Q: The target is an ABM domain-containing protein from Actinomycetota, with this sequence: MVITAIFEAKPGKADQLRKELENGARQSWQEAGVLSYAVHELSDKPGVFMNIEVYRDEDAFKSHLDSPHVKAFLGMLDDLLANPLTVYQARALFAGENPKSSI

The starting minibinder has this sequence: SLNLNPEERKLEKEIYGQLKEAIGLAKSKKSFINYVQLVVLYAVADEQGKRLMLKLIEDPEFEEKMKKVIKENGFDPDEYWDIVVKLVNKHANQ

This is the structural model for those sequences.
Amino acid sequence: MVITAIFEAKPGKADQLRKELENGARQSWQEAGVLSYAVHELSDKPGVFMNIEVYRDEDAFKSHLDSPHVKAFLGMLDDLLANPLTVYQARALFAGENPKSSI
Amino acid sequence: SLNLNPEERKLEKEIYGQLKEAIGLAKSKKSFINYVQLVVLYAVADEQGKRLMLKLIEDPEFEEKMKKVIKENGFDPDEYWDIVVKLVNKHANQ
Repeated sequence: MVITAIFEAKPGKADQLRKELENGARQSWQEAGVLSYAVHELSDKPGVFMNIEVYRDEDAFKSHLDSPHVKAFLGMLDDLLANPLTVYQARALFAGENPKSSI
Repeated sequence: SLNLNPEERKLEKEIYGQLKEAIGLAKSKKSFINYVQLVVLYAVADEQGKRLMLKLIEDPEFEEKMKKVIKENGFDPDEYWDIVVKLVNKHANQ
């Protein structure tokens, strides 16, 4: 299960959002059901971040959303984000057909 | 109104409780969308939840129950119910 999430910081909040995204990533890496959790900043839009997240299954994603660290992070977003976060759910295509298609 | 089997009734109550909690935490339209979107993503993560959420947004009884919660938390019930419906359609059909 693949999740793409986009976070747009309020003016002046990019550094704080970046630190909170790092904190979230470090805690997500400890979750057995999180197969990959990668944080990116858009090259042409400083202060706009994109997470690419891979979960073992829907139960792993539900467990991630229920975790205390995710709930705490979500409670900060009203103060940090300029706009509501954008989330895409996706399924991997051609997964495992080549080492470069592996997630 | 909506005929739900026992498993669907249990899930409906869980979804209602989660939406009520999310709406109660919201302080703005932005936080309303963020919190409600996550409940929707949680609910539609599997096929059973997808089918149920699509039924619930068409059910007048569920709509009225949610509009009451929205209004009790200081949000315009018609506008914010439309937000809930849009989020469900977005994520249940992705």

A: Nothing here comes from an assay; every structure and every effect on binding is a model's prediction.

Q: The first mutant carries Q37→Y, in the binder's second helix. Is that beneficial, detrimental or neutral?

A: Detrimental, and strongly so in the prediction. Q37 hydrogen-bonds to the backbone of target L85, in a loop. With tyrosine, the model cannot place the binder reliably, so the new contacts are unknown. The bulky ring may not fit where the slim amide reaches the backbone.

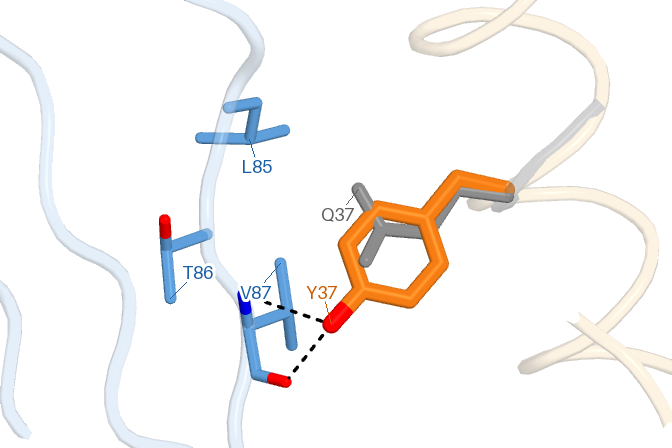
Q37→Y near target L85, T86 and V87, with the old side chain in gray, the new one in orange and target residues in blue. Dashes in these pictures mark polar contacts in a single prediction; only those that persist from model to model count as bonds in the text.

Q: After N34→W, in the same helix, does the binder attach better than before?

A: No, it is predicted to attach far less well. N34 rests against target L85 and hydrogen-bonds to its backbone. The mutant yields no trustworthy binding geometry, so it is only an inference that tryptophan is too large to replace this short polar link.

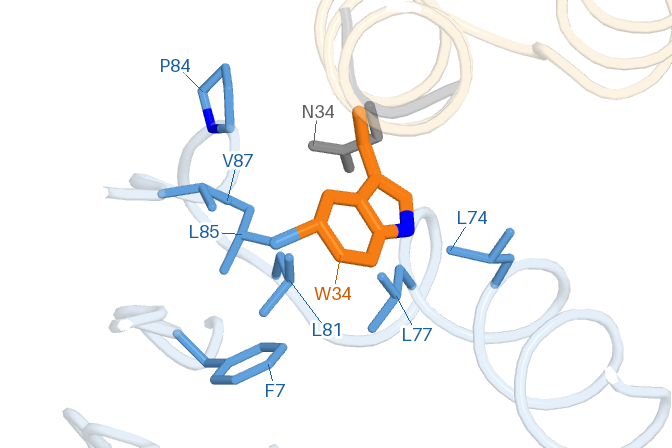
N34→W among target L74, L77, L81, P84 and L85.

Q: Is Y42→W, further along helix 2, tolerated without loss of affinity?

A: Yes, and predicted affinity even improves. Y42 lies against K62, L65 and D66 on a target helix and hydrogen-bonds to D66. Tryptophan keeps that bond and still leans on K62 and L65. Its broader ring may cover their nonpolar portions better while still supplying a hydrogen-bond donor. This mutant becomes the parent, the design that further edits build on.

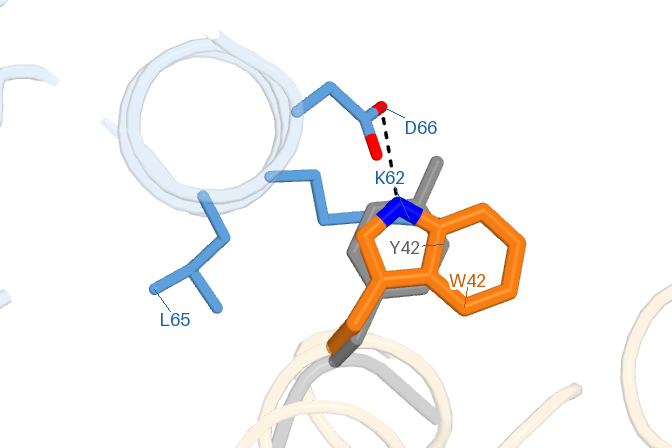
Y42→W with target K62, L65 and D66.

Q: Is this binder improved by Y35→L, in helix 2?

A: It appears not; computed binding worsens. Both tyrosine and leucine sit against target L74, so the contacts do not explain the difference. A flat aromatic ring may simply suit that surface better than a shorter, branched chain.

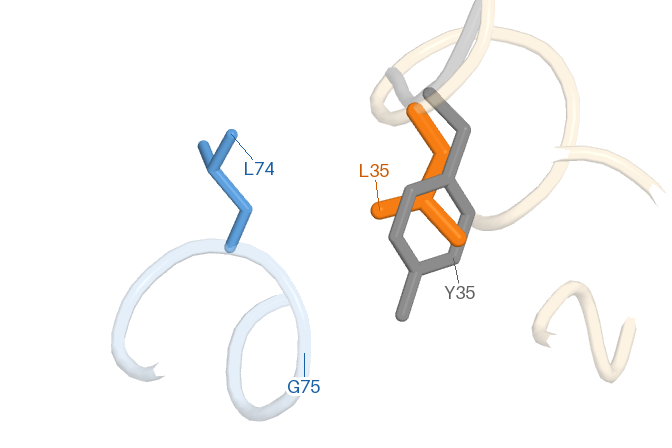
Y35→L beside target L74 and G75.

Q: Which label fits S31→Y, early in helix 2: beneficial, detrimental or neutral?

A: Detrimental, by a wide predicted margin. The small serine tucks against target D78, whereas the tyrosine mutant has no dependable modelled arrangement on the target. There is plausibly too little room here for a ring.

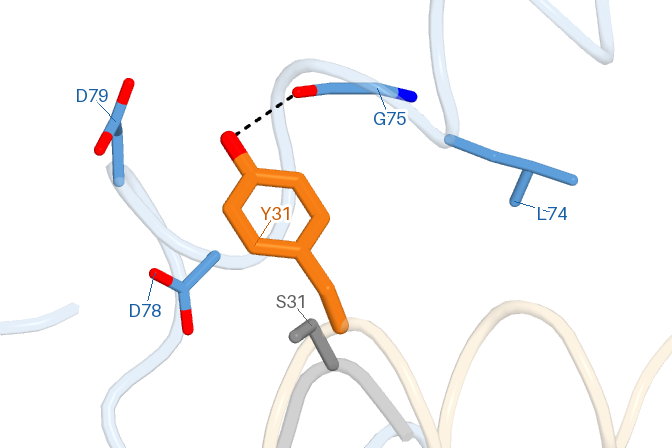
S31→Y with target L74, G75, D78 and D79.

Q: Does the binder attach better with L38→A, in the middle of helix 2?

A: Yes, it is predicted to attach far better. L38 presses against target L74, while alanine only grazes L65 and L74. Elsewhere, binder H91 gains a backbone hydrogen bond to target Q89, one also seen in the starting design. Trimming the side chain may let the binder settle more comfortably as a whole. The parent now carries both W42 and A38.

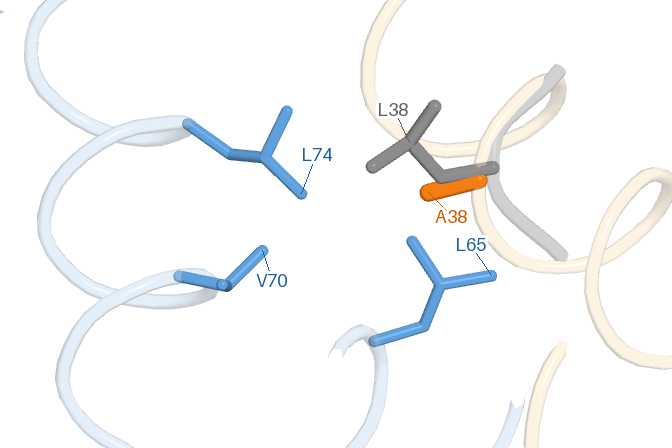
L38→A facing target L65, V70 and L74.

Q: Is L41→Q, a helical turn further on, tolerated without loss of affinity?

A: No, much of the predicted affinity is lost. L41 nestles against target F61, V87 and Q89. Glutamine still reaches F61 and V87 but not Q89, and binder H91 loses its backbone bond to Q89. A polar amide is probably a poor partner for this largely hydrophobic patch.

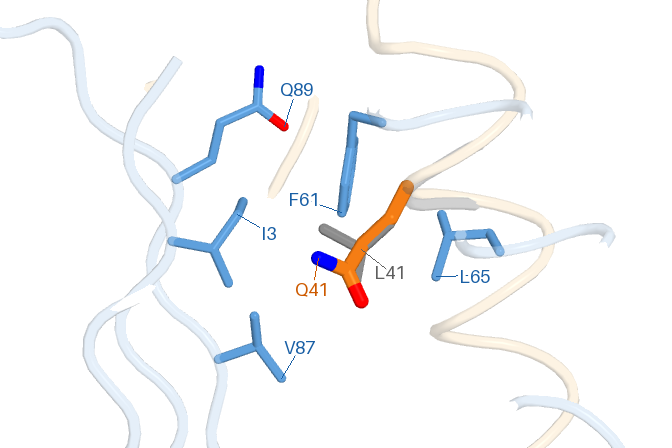
L41→Q among target I3, F61, L65, V87 and Q89.

Q: Does K30→R, near the start of helix 2, improve the binder?

A: It appears not; modelled binding worsens sharply. K30 forms a salt bridge with target D78, hydrogen-bonds to the backbones of D78 and L81, and lies along those residues, N83 and P84, with the like charge of target K10 nearby. Arginine does all the same things, so the contacts leave the loss unexplained. Lysine's compact tip may fit this loop better.

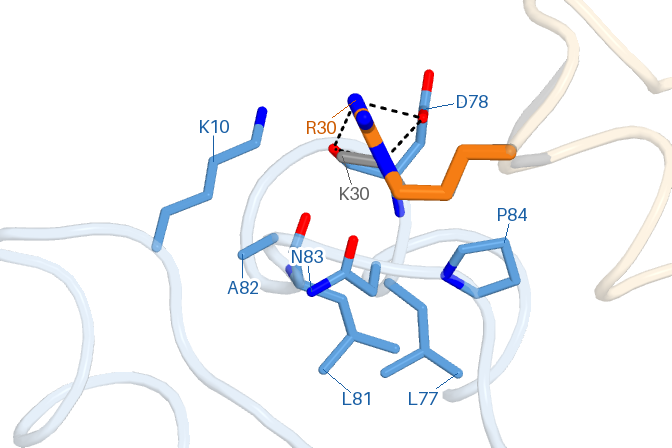
K30→R with target K10, D78, L81, N83 and P84.

Q: Choose one label for I33→G, in helix 2: beneficial, detrimental or neutral.

A: Detrimental, with a large predicted loss. I33 rests on target P84, and glycine holds no lasting contact. Binder Y35 gains a hydrogen bond to the backbone of target G75 and binder A45 meets target E58, but binder H91 loses its bond to target Q89. Removing the hydrophobic cover of the proline is a likely cost, and glycine may also loosen the helix.

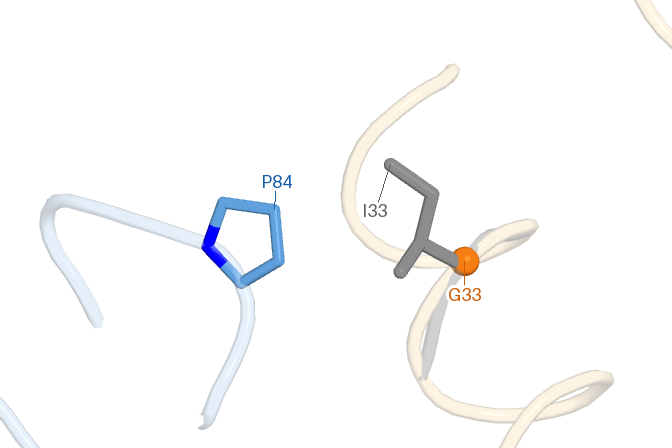
I33→G next to target P84.

Q: After V44→Y, late in helix 2, does the binder attach better?

A: No, it is expected to attach less well. Either side chain only brushes target Q89, and the changes lie elsewhere. Binder Q18 gains a hydrogen bond to target D66, while target K71 gains a salt bridge from binder E21 and a hydrogen bond to its backbone from binder Y35. However, binder K30 loses its salt bridge with target D78, and binder H91 lets go of target V87 and Q89. This suggests an unfavorable shift in how the binder sits.

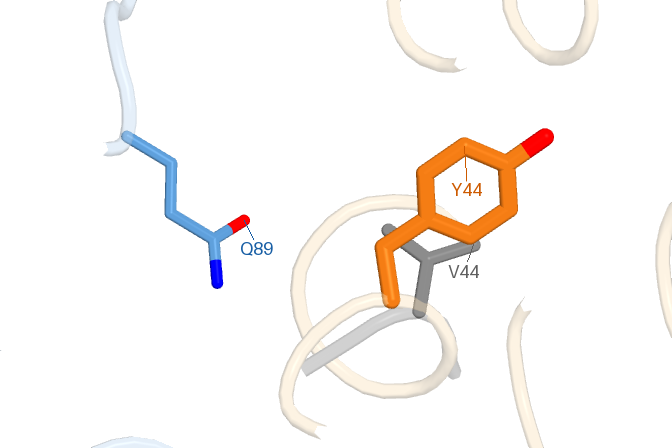
V44→Y near target Q89.

Q: Now that the parent has A38, is Y35→L tolerated without loss of affinity?

A: No, predicted affinity falls again. Leucine keeps the contact with target L74, and binder D46 now lies near the like charge of target D59. Since the edit loses with either leucine or alanine at binder position 38, the preference for tyrosine seems to belong to position 35 itself.

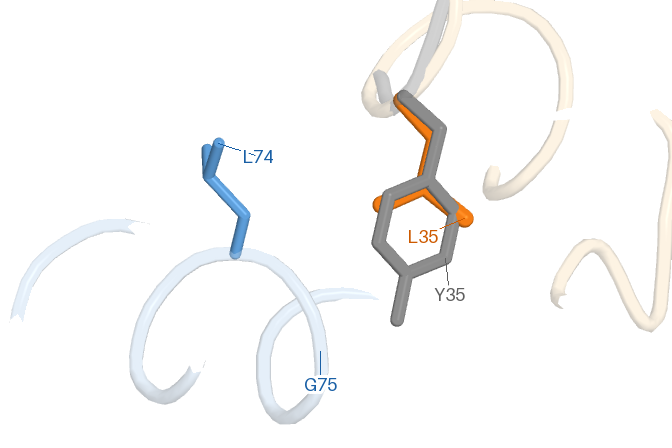
Y35→L with target L74 and G75.

Q: Is the binder improved by K30→W?

A: It appears not; predicted binding is far worse. Tryptophan lies against target A82, N83 and P84, but gives up lysine's salt bridge to D78 and its bonds to the D78 and L81 backbones. Binder S31 switches from resting on D78 to hydrogen-bonding with it, binder Y35 meets target G75, and binder H91 loses its bond to target Q89. The ring apparently cannot replace lysine's closely fitted polar network.

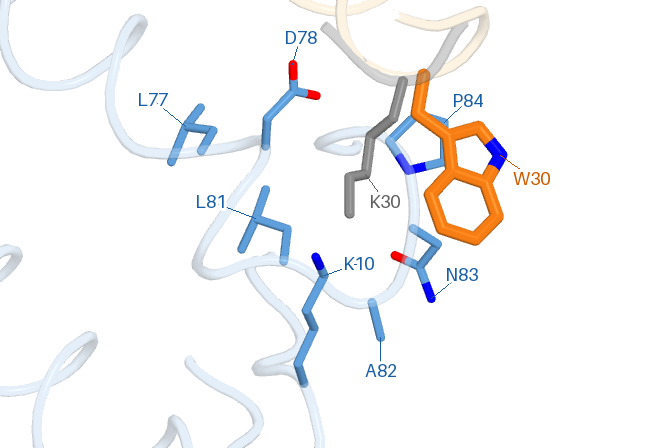
K30→W with target D78, L81, A82, N83 and P84.

Q: Is I33→R beneficial, detrimental or neutral?

A: Strongly detrimental, according to the model. Arginine touches target P84 as isoleucine does, but the backbone bond from binder H91 to target Q89 disappears. Together with the glycine mutant, this suggests that the proline calls for a compact hydrophobic partner, and that merely reaching it is not enough.

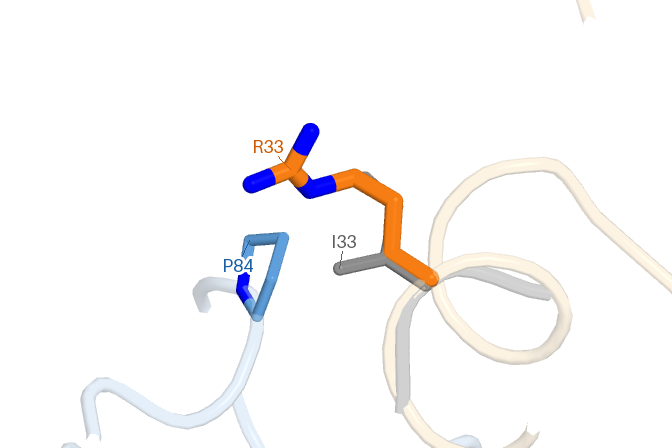
I33→R beside target P84.

Q: With A45→V, at the end of helix 2, does the binder attach better than before?

A: No, it attaches less well in the prediction. Alanine sits against target K62. Valine touches both K62 and E58, while neighboring binder D46 loses its salt bridge to K62. The branched side chain may crowd this spot, and valine is also less suited to a helix than alanine.

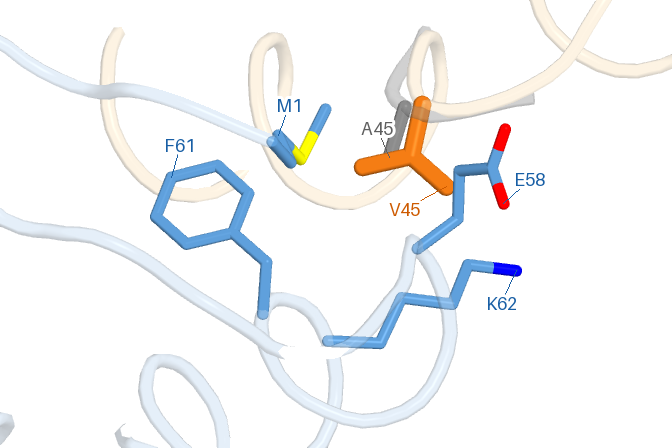
A45→V among target M1, E58, F61 and K62.

Q: Is D46→L, in the loop after helix 2, tolerated without loss of affinity?

A: No, computed affinity drops steeply. Aspartate's salt bridge with target K62 gives way to leucine contacts with target E58 and D59, and binder A45 loses touch with K62. Setting a greasy side chain against acidic residues, and disturbing its neighbor, may both contribute.

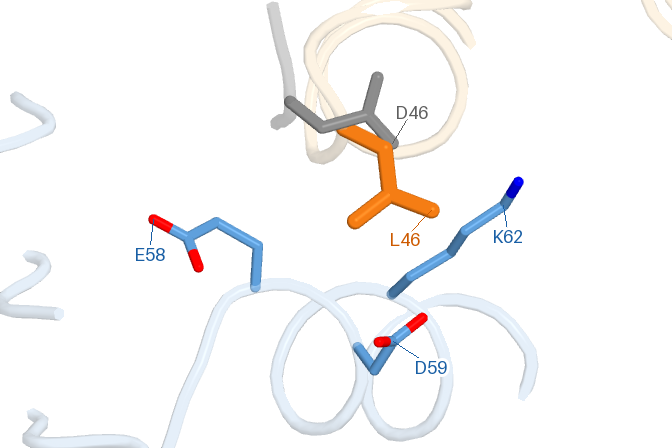
D46→L with target E58, D59 and K62.

Q: Is this binder improved by Q18→K, in its first helix?

A: It appears so; predicted binding strengthens. Glutamine makes only glancing contact with target D66, whereas lysine forms a salt bridge with it. The long, positively charged side chain probably gives helix 1 a hold of its own on the target. K18 joins A38 and W42 in the parent.

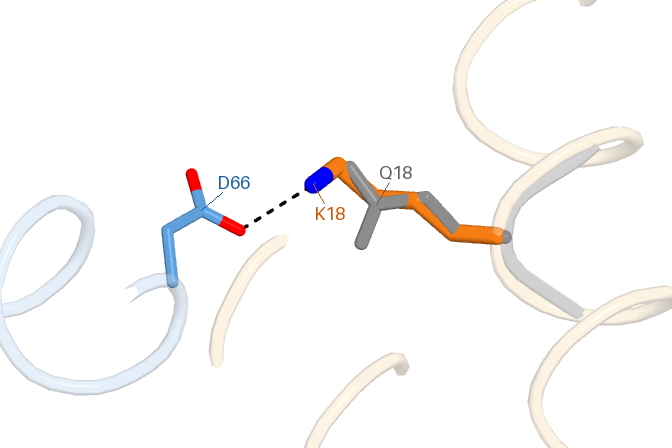
Q18→K facing target D66.

Q: Which label suits S31→E: beneficial, detrimental or neutral?

A: Detrimental, by prediction. Glutamate lies against target D78 as serine does, but brings a negative charge close to another. Binder Y35 gains contact with target G75, without rescuing the mutant. Repulsion is a likely cause, and the earlier tyrosine result suggests size matters too.

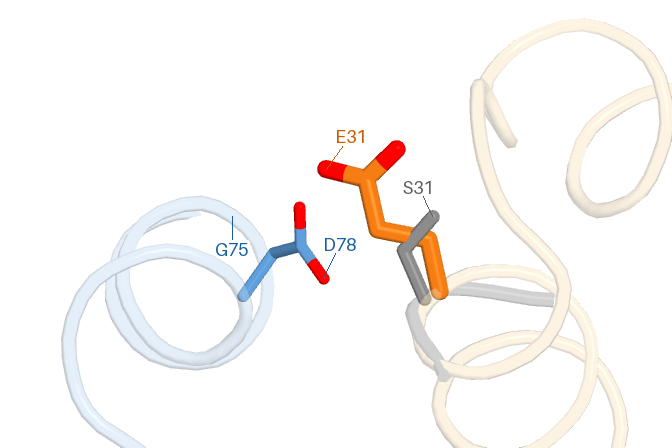
S31→E near target G75 and D78.

Q: Does the current parent attach better after N34→W?

A: No, it is predicted to attach far less well, as the starting design does with this edit. Here tryptophan settles against target L77 and L85, but asparagine's bond to the L85 backbone is gone. Binder K30 also loses its salt bridge, hydrogen bond and close contact with target D78. The added bulk seems to gain hydrophobic contact at the expense of more valuable polar links.

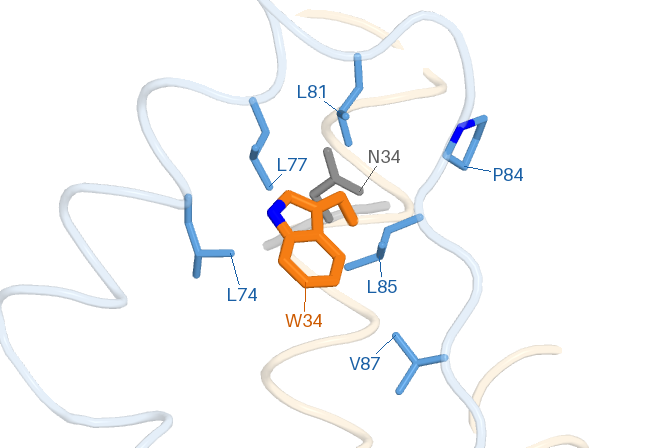
N34→W with target L74, L77, L81, P84, L85 and V87.

Q: Is D46→S tolerated without loss of affinity?

A: Yes, with predicted affinity about unchanged, and the parent keeps D46. Aspartate touches target E58 and forms a salt bridge with K62, while serine only skims E58. That bridge therefore looks dispensable, and its loss alone is unlikely to explain the results for D46→L or A45→V.

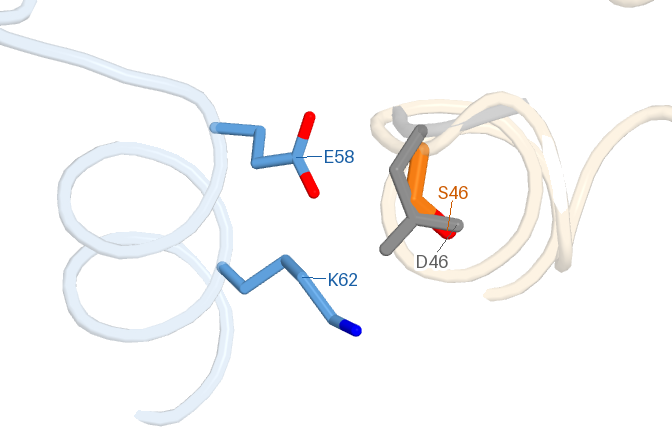
D46→S beside target E58 and K62.

Q: Which design ranks highest overall?

A: The one combining Q18→K, L38→A and Y42→W. It is predicted to bind far better than the starting design, and its interface is modelled with confidence. Its sequence is: SLNLNPEERKLEKEIYGKLKEAIGLAKSKKSFINYVQAVVLWAVADEQGKRLMLKLIEDPEFEEKMKKVIKENGFDPDEYWDIVVKLVNKHANQ

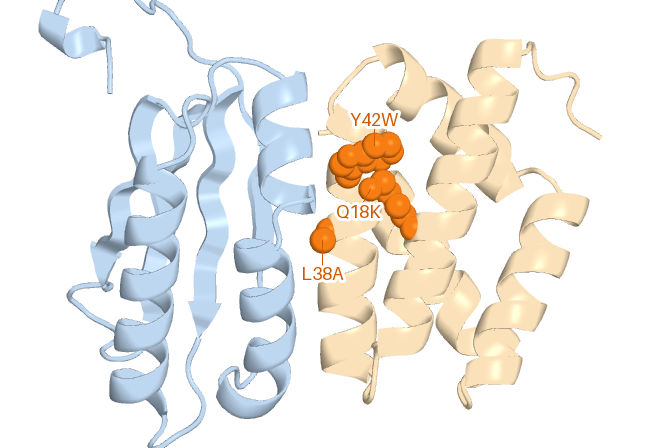
The whole final complex, with the target in pale blue, the binder in pale orange and the side chains that differ from the start as orange spheres.

Q: What does this target want from a binder?

A: The predictions favor an interface carried mainly by binder helix 2. Near its start, they favor lysine at 30 for target D78 and the adjoining loop, a small serine at 31, and the amides N34 and Q37 for the backbone of target L85. The favored nonpolar pairings are binder I33 with target P84, binder Y35 with target L74, and binder L41 with target F61 and V87. At binder position 38, alanine does far better than leucine.

Around target K62, L65 and D66, they favor binder tryptophan at 42, alanine at 45 and lysine at 18, with either aspartate or serine at 46. Binder H91 and Q94 add hydrogen bonds to target Q89, though no edit probes them directly.

The predictions argue against large rings at binder positions 30, 31, 34, 37 and 44, arginine at 30 or 33, and glycine at 33. They also disfavor a negative charge at 31, a polar amide at 41, valine at 45, and leucine at 35 or 46.